# Tuning a nanobody against a bacterial ribonuclease H-like protein

The target was a 14.7 kDa ribonuclease H-like protein from bacteria, although the sequence used may be only one domain of it. The site spanned the edge of a β-sheet and the helices beside it, a surface that mixes hydrophobic and polar side chains.

Target sequence: MTLTIHIDGAARGNPGPAAFAAVFLQDGQLLLEEKQFVGKTTNNVAEYLALLHALRRAAQMGARRLHIFSDSELLVRQMTGVYQVRDPKLRQLYEQAQELVRQFEEVRLTHVPRKQNRQADKLCNQALDEAERLGLTDHHPS

Starting nanobody: EVQLVESGGGLVQAGGSLRLSCVASGIPLGDSLNAWYRQPPGNERDWVATILPRLTLYADSVKGRFTVSRDNAKNTLYLQMNSLEPEDTATYYCWDFFDQIWGQGTLVTVSS

The predicted pose of the binder on its target:
Amino acid sequence: MTLTIHIDGAARGNPGPAAFAAVFLQDGQLLLEEKQFVGKTTNNVAEYLALLHALRRAAQMGARRLHIFSDSELLVRQMTGVYQVRDPKLRQLYEQAQELVRQFEEVRLTHVPRKQNRQADKLCNQALDEAERLGLTDHHPS
Amino acid sequence: EVQLVESGGGLVQAGGSLRLSCVASGIPLGDSLNAWYRQPPGNERDWVATILPRLTLYADSVKGRFTVSRDNAKNTLYLQMNSLEPEDTATYYCWDFFDQIWGQGTLVTVSS
């Protein structure tokens, strides 16, 4: 089983309310769309959480080969070994992602412009909008 | 049947401690994203803490006082709450992302 997955992570603030999304396709057919508010963190952490989730869900679905698309240049360059991961929090997420990657026959991670990642970006914003509407954000007037 | 059951709530004086438990059945918690939320009386549900393997995130209002943890052998999520304040009064809910399920909640009341 081979999956194509579009991922996105977003935070509103640095740090701020954050969410991730993943869109799963097989042979161009949509199988699953997921979005999740994760709490207060940074955009880069949210991007890694999207990747970790995509890898875990894909394994649960029985996939053996993945092609993952991300609009995060940092995430793609770190995961493909072009950039070092110096931030301790990102390094722990990076190490988990590398462990999960080894469980598949093949994982390709490709950077795409945001315009080519619109559905994942849209789902991220929906998760953040829903969280704000439901009061799940740590928003306190002073 | 897949369910999450919270327990450990109750009445405690300000400055006290409680440990909440969330026992999962029908699913493994292991590699999932789990979270604690709370709903103060008459208010909307707030995020408290998120746990993944080797990562924890906390709301600013609880950082340093609350600790989330997970025991995979017991399939149980915990929330250790120390230095409790009256503003921590709420019904506390656990959440599992993989199966998109909530627990029924456990009430924590902190008296001044």
């Amino acid at each position: 089983m081979t999956l194509t997955i579009h991922i996105d992570g977003a935070a509103r603030g640095n740090p701020g309310p954050a969410a991730f999304a993943a869109v799963f396709l097989q042979d161009g057919q949509l199988l699953l769309e997921e979005k999740q508010f994760v709490g207060k963190t940074t955009n880069n952490v949210a991007e890694y959480l999207a990747l970790l989730h995509a890898l875990r869900r894909a394994a649960q679905m029985g996939a053996r080969r993945l092609h993952i698309f991300s609009d995060s240049e940092l995430l793609v360059r770190q995961m493909t070994g072009v950039y070092q991961v110096r931030d301790p929090k990102l390094r722990q997420l990076y190490e988990q992602a590398q462990e999960l990657v080894r469980q598949f026959e093949e994982v390709r991670l490709t950077h795409v412009p945001r315009k080519q990642n619109r559905q994942a970006d849209k789902l991220c914003n929906q998760a953040l909008d829903e969280a704000e509407r439901l009061g799940l954000t740590d928003h306190h007037p002073s | 049947e897949v369910q999450l059951v919270e327990s450990g709530g109750g009445l405690v004086q300000a400055g006290g401690s409680l440990r909440l438990s969330c026992v999962a059945s029908g699913i493994p918690l292991g590699d999932s994203l789990n979270a604690w939320y709370r709903q103060p009386p008459g208010n909307e549900r707030d995020w408290v803490a998120t746990i993944l393997p080797r990562l924890t995130l906390y709301a600013d209002s609880v950082k340093g006082r609350f600790t989330v943890s997970r025991d995979n052998a017991k399939n149980t999520l915990y929330l250790q709450m120390n230095s409790l304040e009256p503003e921590d009064t709420a019904t506390y809910y656990c959440w599992d992302f993989f199966d998109q399920i909530w627990g029924q909640g456990t009430l924590v009341t902190v008296s001044s």

Binding was never measured, and every structure and outcome here was computed by a model that predicts structures. Residues are numbered sequentially along each chain, without an antibody numbering scheme.

At the start, the nanobody's CDR2 lay across the target's Leu49, Leu93 and their neighbours, while CDR3 placed two phenylalanines on either side of the target's His53. CDR1 reached the target's Arg56, and the framework covered the strand around Phe37. Each design was made from the best so far, called the parent, and compared with it. All changes were to the nanobody.

## Design 1: Asp31Thr and Phe98Gly

With Asp31Thr and Phe98Gly together, predicted affinity fell. In the parent, Asp31 in CDR1 made a backbone hydrogen bond to the target's Arg56. Phe98 in CDR3 rested against the target's His53, Arg56, Arg57 and Gln60, with a backbone hydrogen bond to Arg57.

The model could not place the variant reliably. Glycine removed the ring and loosened the backbone, while threonine removed a negative charge near an arginine, so either could have contributed.

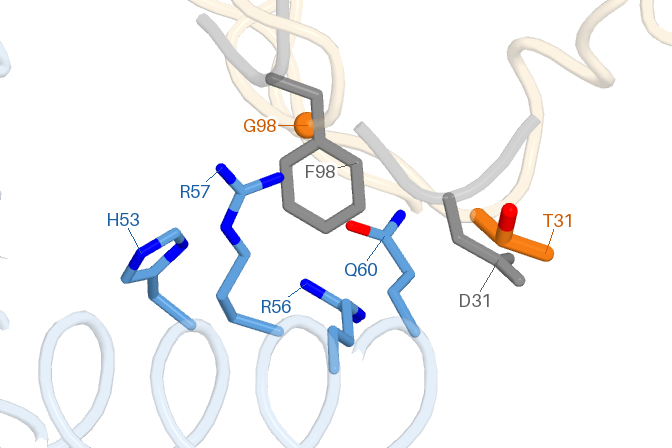
Phe98Gly and Asp31Thr near the target's His53, Arg56, Arg57 and Gln60, with old side chains gray, new ones orange and target residues blue. Here and below, any dashes link polar atoms that lie close in one sampled model; the text follows the consensus of the predictions, so the two can differ.

## Design 2: Leu55Ile

Leu55Ile was predicted to be tolerated. This CDR2 leucine had touched the target's Lys89 and Leu93, and isoleucine kept only the Leu93 contact. Similar size and hydrophobicity were apparently enough, but with no gain the parent stayed.

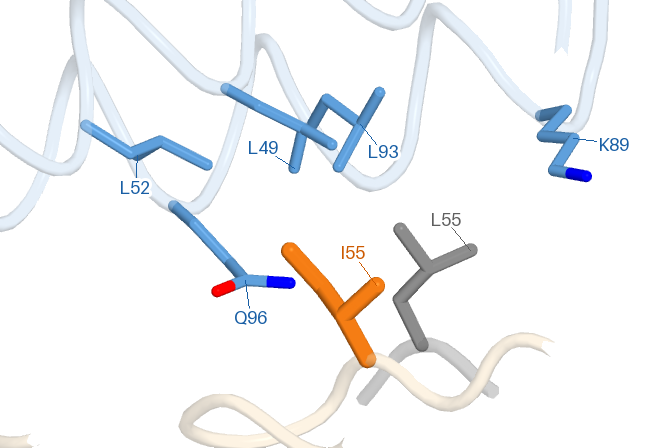
Leu55Ile among the target's Leu49, Lys89 and Leu93.

## Design 3: Asp31Glu and Arg54Lys

Asp31Glu with Arg54Lys left predicted affinity about the same. The longer Glu31 formed a salt bridge with the target's Arg56 in place of the backbone hydrogen bond. In CDR2, Lys54 leaned on the target's Gln96 as arginine had. Both changes preserved charge, and the new salt bridge brought no net benefit in this pairing. Neither was kept.

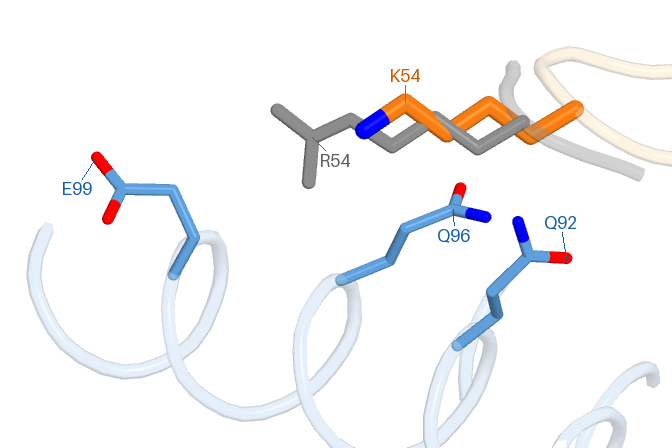
Arg54Lys beside the target's Gln92, Gln96 and Glu99.

## Design 4: Arg54Leu and Phe97Leu

The design carrying Arg54Leu and Phe97Leu was more likely to bind, by the model. Leu54 contacted the target's Gln92 as well as Gln96. In CDR3, Leu97 kept the phenylalanine's contacts with the target's Phe20, Gln36 and His53 but lost Glu34. The nanobody's Asp31 also gave up its hydrogen bond to Arg56.

Leucine may have suited the glutamines' methylene groups at 54, or fitted more easily against the sheet at 97, but the effects could not be separated. This design became the parent.

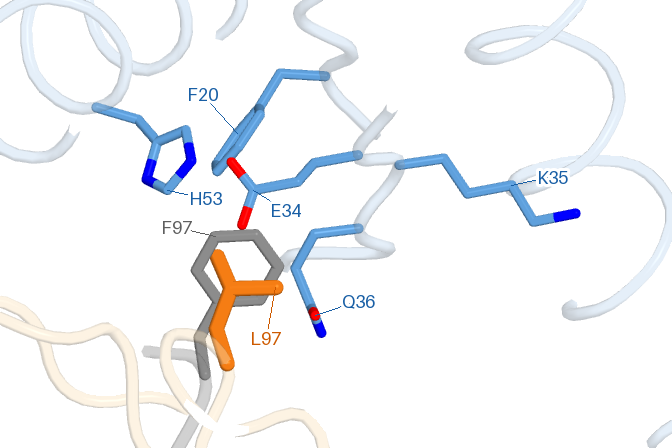
Phe97Leu against the target's Phe20, Glu34, Gln36 and His53.

## Design 5: Leu55Phe

Leu55Phe made predicted affinity fall sharply. In the current parent, Leu55 sat against the target's Leu49 and Lys89, and the variant had no dependable binding arrangement. Since isoleucine had been tolerated, the likely trouble was a ring too bulky or rigid for the space between the helices.

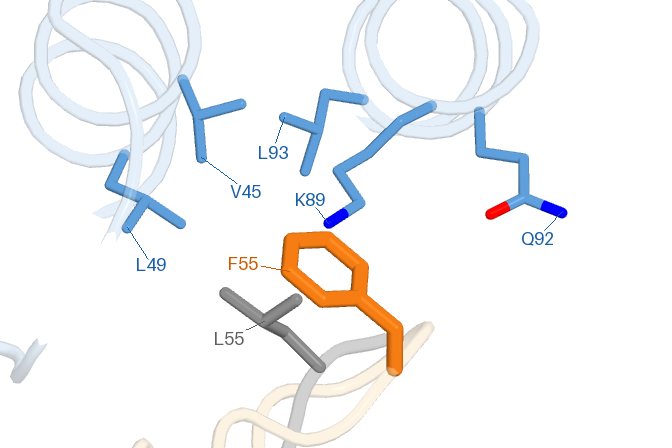
Leu55Phe near the target's Val45, Leu49, Lys89 and Leu93.

## Design 6: Leu57Phe and Leu97Ile

Combining Leu57Phe with Leu97Ile was predicted to be very damaging. Leu57 in CDR2 had contacted the target's Val38, and Leu97 had covered the patch formed by Phe20, Gln36 and His53. The model no longer settled on a complex. Both changes preserved hydrophobicity, which points to shape: extra bulk at 57, branching close to the backbone at 97, or both.

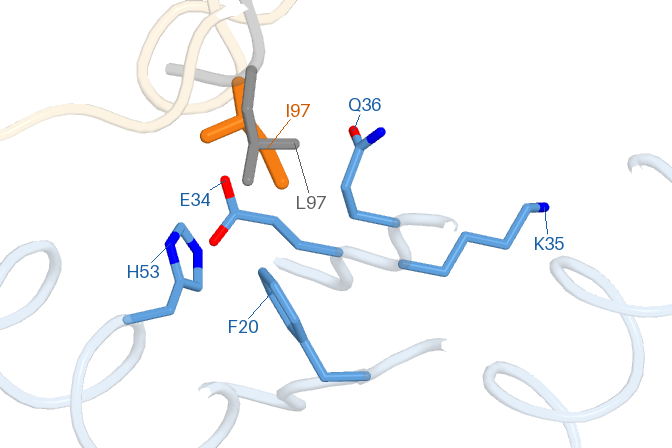
Leu97Ile beside the target's Phe20, Gln36 and His53.

## Design 7: Leu52Ile

Predicted affinity held steady with Leu52Ile. At this CDR2 position, isoleucine met the target's Leu49 just as leucine had, so either aliphatic shape seemed adequate. Elsewhere, framework Tyr37 lost contact with the target's Leu136. The parent was retained.

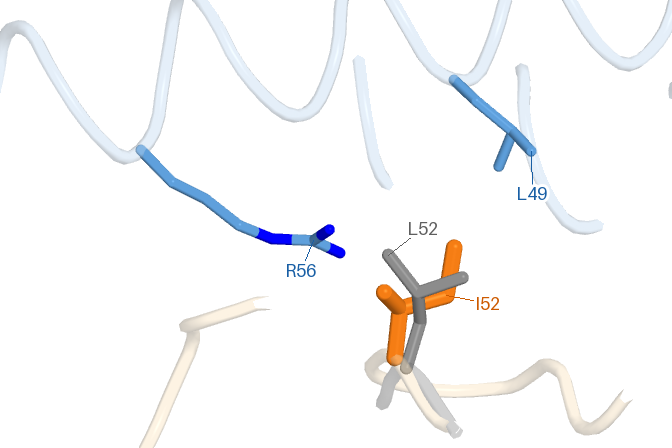
Leu52Ile with the target's Leu49 and Arg56.

## Design 8: Leu54Gln and Leu57Asp

Leu54Gln plus Leu57Asp gave a nanobody far less likely to bind, by the model. The leucines had touched the target's Gln92 and Gln96 (from 54) and Val38 (from 57), and the variant's placement was uncertain. Position 54 had already accommodated polar side chains, so a carboxylate against valine is the stronger suspect, though it was never tested alone.

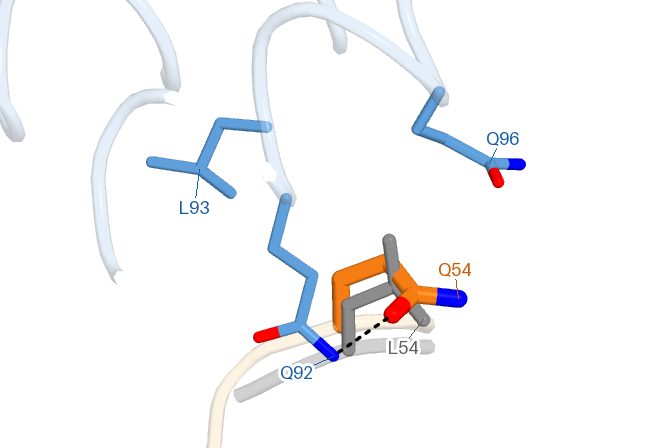
Leu54Gln near the target's Gln92, Leu93 and Gln96.

## Design 9: Leu97Glu

Leu97Glu was predicted to be severely damaging. It put a charge where leucine had covered the target's Phe20, Gln36 and His53, and no trustworthy complex emerged. Burying a carboxylate against an aromatic ring costs hydration, and the target's nearby Glu34 may have added repulsion.

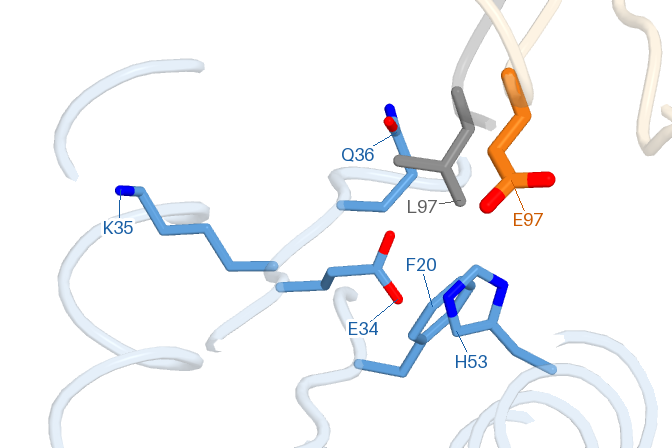
Leu97Glu near the target's Phe20, Glu34, Gln36 and His53.

## Design 10: Thr50Phe and Leu54Gln

Predicted affinity fell steeply with Thr50Phe and Leu54Gln. Thr50 in CDR2 had hydrogen-bonded to the backbone of the target's Val38, while Leu54 lay on Gln92 and Gln96. The model gave no clear position for the variant. Phenylalanine lacks threonine's hydroxyl and could crowd the strand edge, but Gln54 was present here as in design 8 and may share the blame.

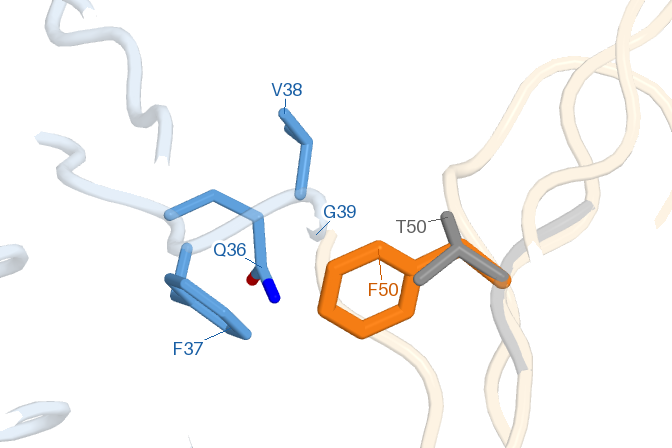
Thr50Phe, laid onto the parent's pose, beside the target's Gln36, Phe37, Val38 and Gly39.

## Design 11: Leu52Pro and Phe98His

With Leu52Pro and Phe98His, the nanobody was much less likely to bind, by the model. Leu52 had contacted the target's Leu49, and Phe98 the cluster of His53, Arg56, Arg57 and Gln60. The variant could not be placed with confidence. A proline directly before Pro53 could distort CDR2, and histidine offers arginines a smaller, more polar ring. Either might account for the result.

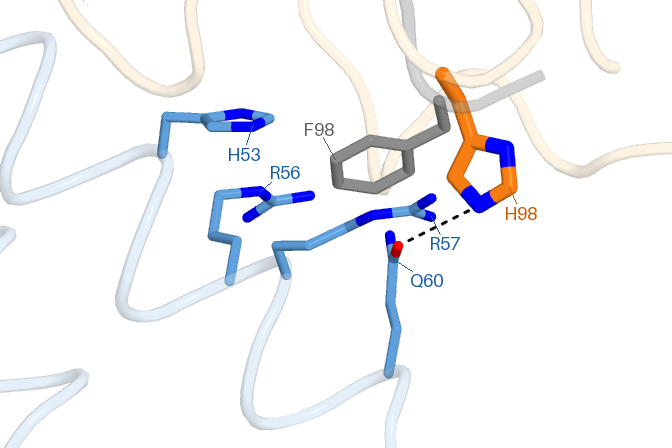
Phe98His among the target's His53, Arg56, Arg57 and Gln60.

## Design 12: Leu97Ser

Leu97Ser caused a large fall in predicted affinity and left the binding arrangement unresolved. Serine is probably too short and polar to cover the target's Phe20, Gln36 and His53. Because it is uncharged, this result and design 9 together suggest that losing hydrophobic bulk here was harmful in itself.

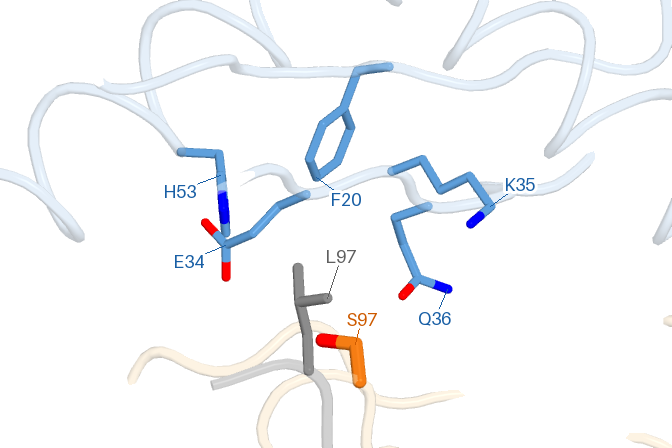
Leu97Ser facing the target's Phe20, Gln36 and His53.

## Design 13: Leu54Thr and Gln100Lys

Predicted affinity rose with Leu54Thr and Gln100Lys. Thr54 kept the contact with the target's Gln96 but lost Gln92. In CDR3, Gln100 had only grazed the target's Glu33 and Glu34, whereas Lys100 formed a salt bridge with Glu34, at the price of lying near the positive Arg57.

The salt bridge is a plausible source of the gain, but threonine's share is unknown. Both changes passed into the new parent.

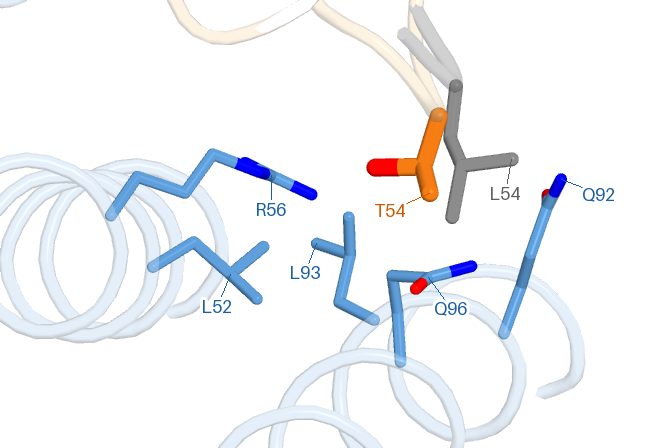
Leu54Thr near the target's Gln92, Leu93 and Gln96.

## Design 14: Leu97Lys and Phe98Glu

Leu97Lys with Phe98Glu was predicted to be highly damaging. Charges replaced both hydrophobic residues flanking the target's His53, and the model found no convincing complex. Lysine might have paired with the target's Glu34 and glutamate with its arginines, but any such attraction apparently failed to make up for the lost packing.

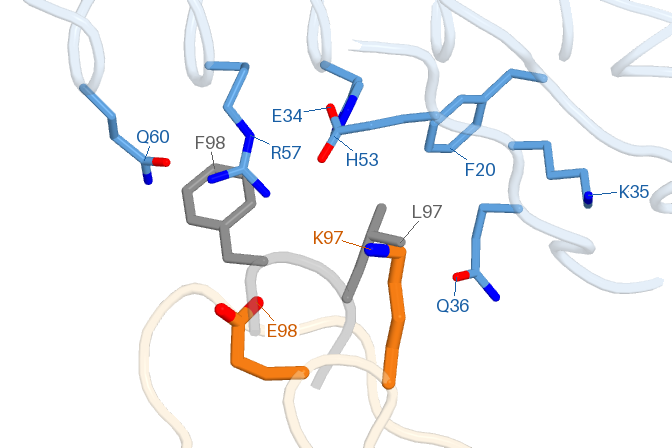
Leu97Lys and Phe98Glu near the target's Phe20, Glu34, His53 and Arg57.

## Design 15: Leu55Met and Phe98Arg

Leu55Met and Phe98Arg lowered predicted affinity greatly. Leu55 had been resting on the target's Leu49, and Phe98 on the cluster containing Arg56 and Arg57. No reliable placement remained. A further positive charge beside two arginines looks like the harsher change, although the longer, more flexible methionine cannot be cleared.

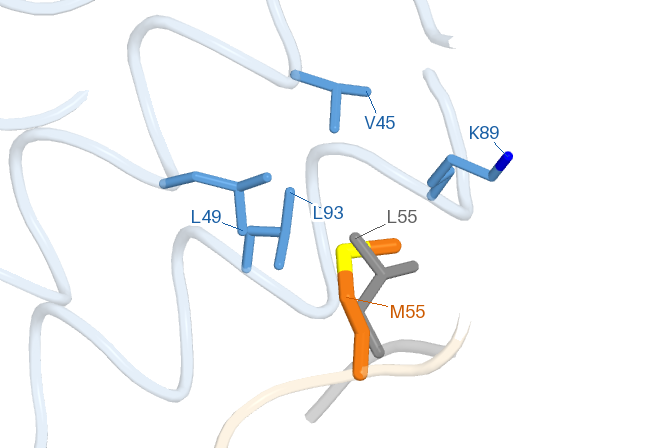
Leu55Met near the target's Val45, Leu49, Lys89 and Leu93.

## Design 16: Thr54Tyr and Leu55Trp

The Thr54Tyr and Leu55Trp design was far less likely to bind, by the model. Two large rings replaced residues that had touched the target's Gln96 and Leu49, respectively, and the complex became ill-defined. Crowding at 55 would agree with the phenylalanine result in design 5, but tyrosine's effect was not isolated.

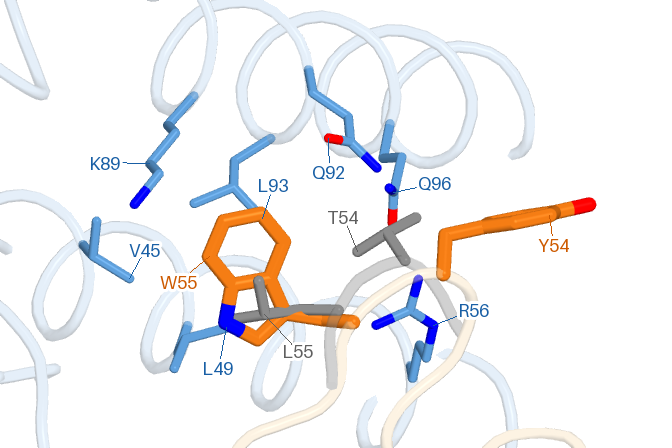
Thr54Tyr and Leu55Trp near the target's Leu49, Lys89, Leu93 and Gln96.

## Design 17: Pro53Glu

Pro53Glu was predicted to be strongly advantageous. The CDR2 proline had simply rested against the target's Arg56. Glutamate formed a salt bridge with that arginine and also packed against the target's Leu52. Elsewhere, the nanobody's Asp31 gained its own salt bridge to Arg56, and framework Trp47 picked up the target's Val38.

Glutamate probably suited this spot because its methylene groups could lie on leucine while its tip reached the charge. Removing proline may also have let the loop settle differently. The change was kept.

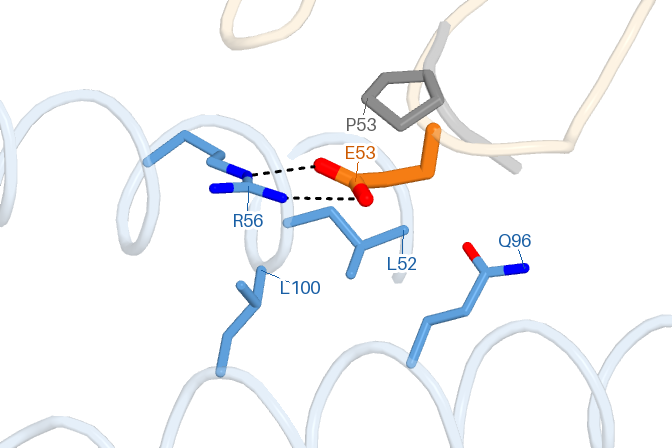
Pro53Glu with the target's Leu52, Arg56, Gln96 and Leu100.

## The resulting nanobody

Design 17 was the best overall, carrying Pro53Glu, Arg54Thr, Phe97Leu and Gln100Lys relative to the start. Its predicted affinity was far higher than the starting nanobody's, and its interface was modelled confidently.

Final sequence: EVQLVESGGGLVQAGGSLRLSCVASGIPLGDSLNAWYRQPPGNERDWVATILETLTLYADSVKGRFTVSRDNAKNTLYLQMNSLEPEDTATYYCWDLFDKIWGQGTLVTVSS

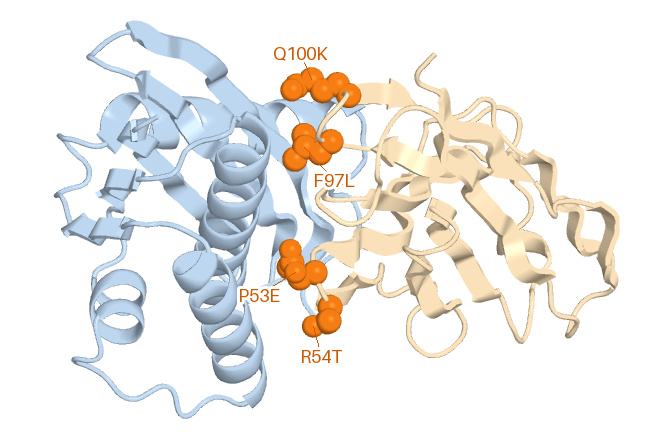
The final complex, with the target pale blue, the nanobody pale orange and side chains that differ from the start as orange spheres.

## What this target wants from a binder

The predictions favored hydrophobic packing bordered by complementary charges. The clearest gain came from glutamate at nanobody position 53, which joined Asp31 in engaging the target's Arg56. Lys100 opposite the target's Glu34 and Thr54, which ended up hydrogen-bonded to its Gln92 and Gln96, were favored as a pair.

In CDR3, the model preferred a hydrophobic residue at 97, leucine or the original phenylalanine, over the target's Phe20, Gln36 and His53. It also favored keeping Phe98 against His53 and the arginines, although every replacement there came with a second change.

In CDR2, leucine or isoleucine suited positions 52 and 55, facing the target's Leu49 and Leu93. The best design also kept Thr50 and Leu57 at the target's Val38, Trp47 along the same strand and Asp60 paired with the target's Lys40. The last two were never varied, and the first two only in double changes.

The predictions argued most directly against charged or small polar residues at 97 and aromatic bulk at 55. They favored adding charge where it could reach a partner without displacing a hydrophobic anchor.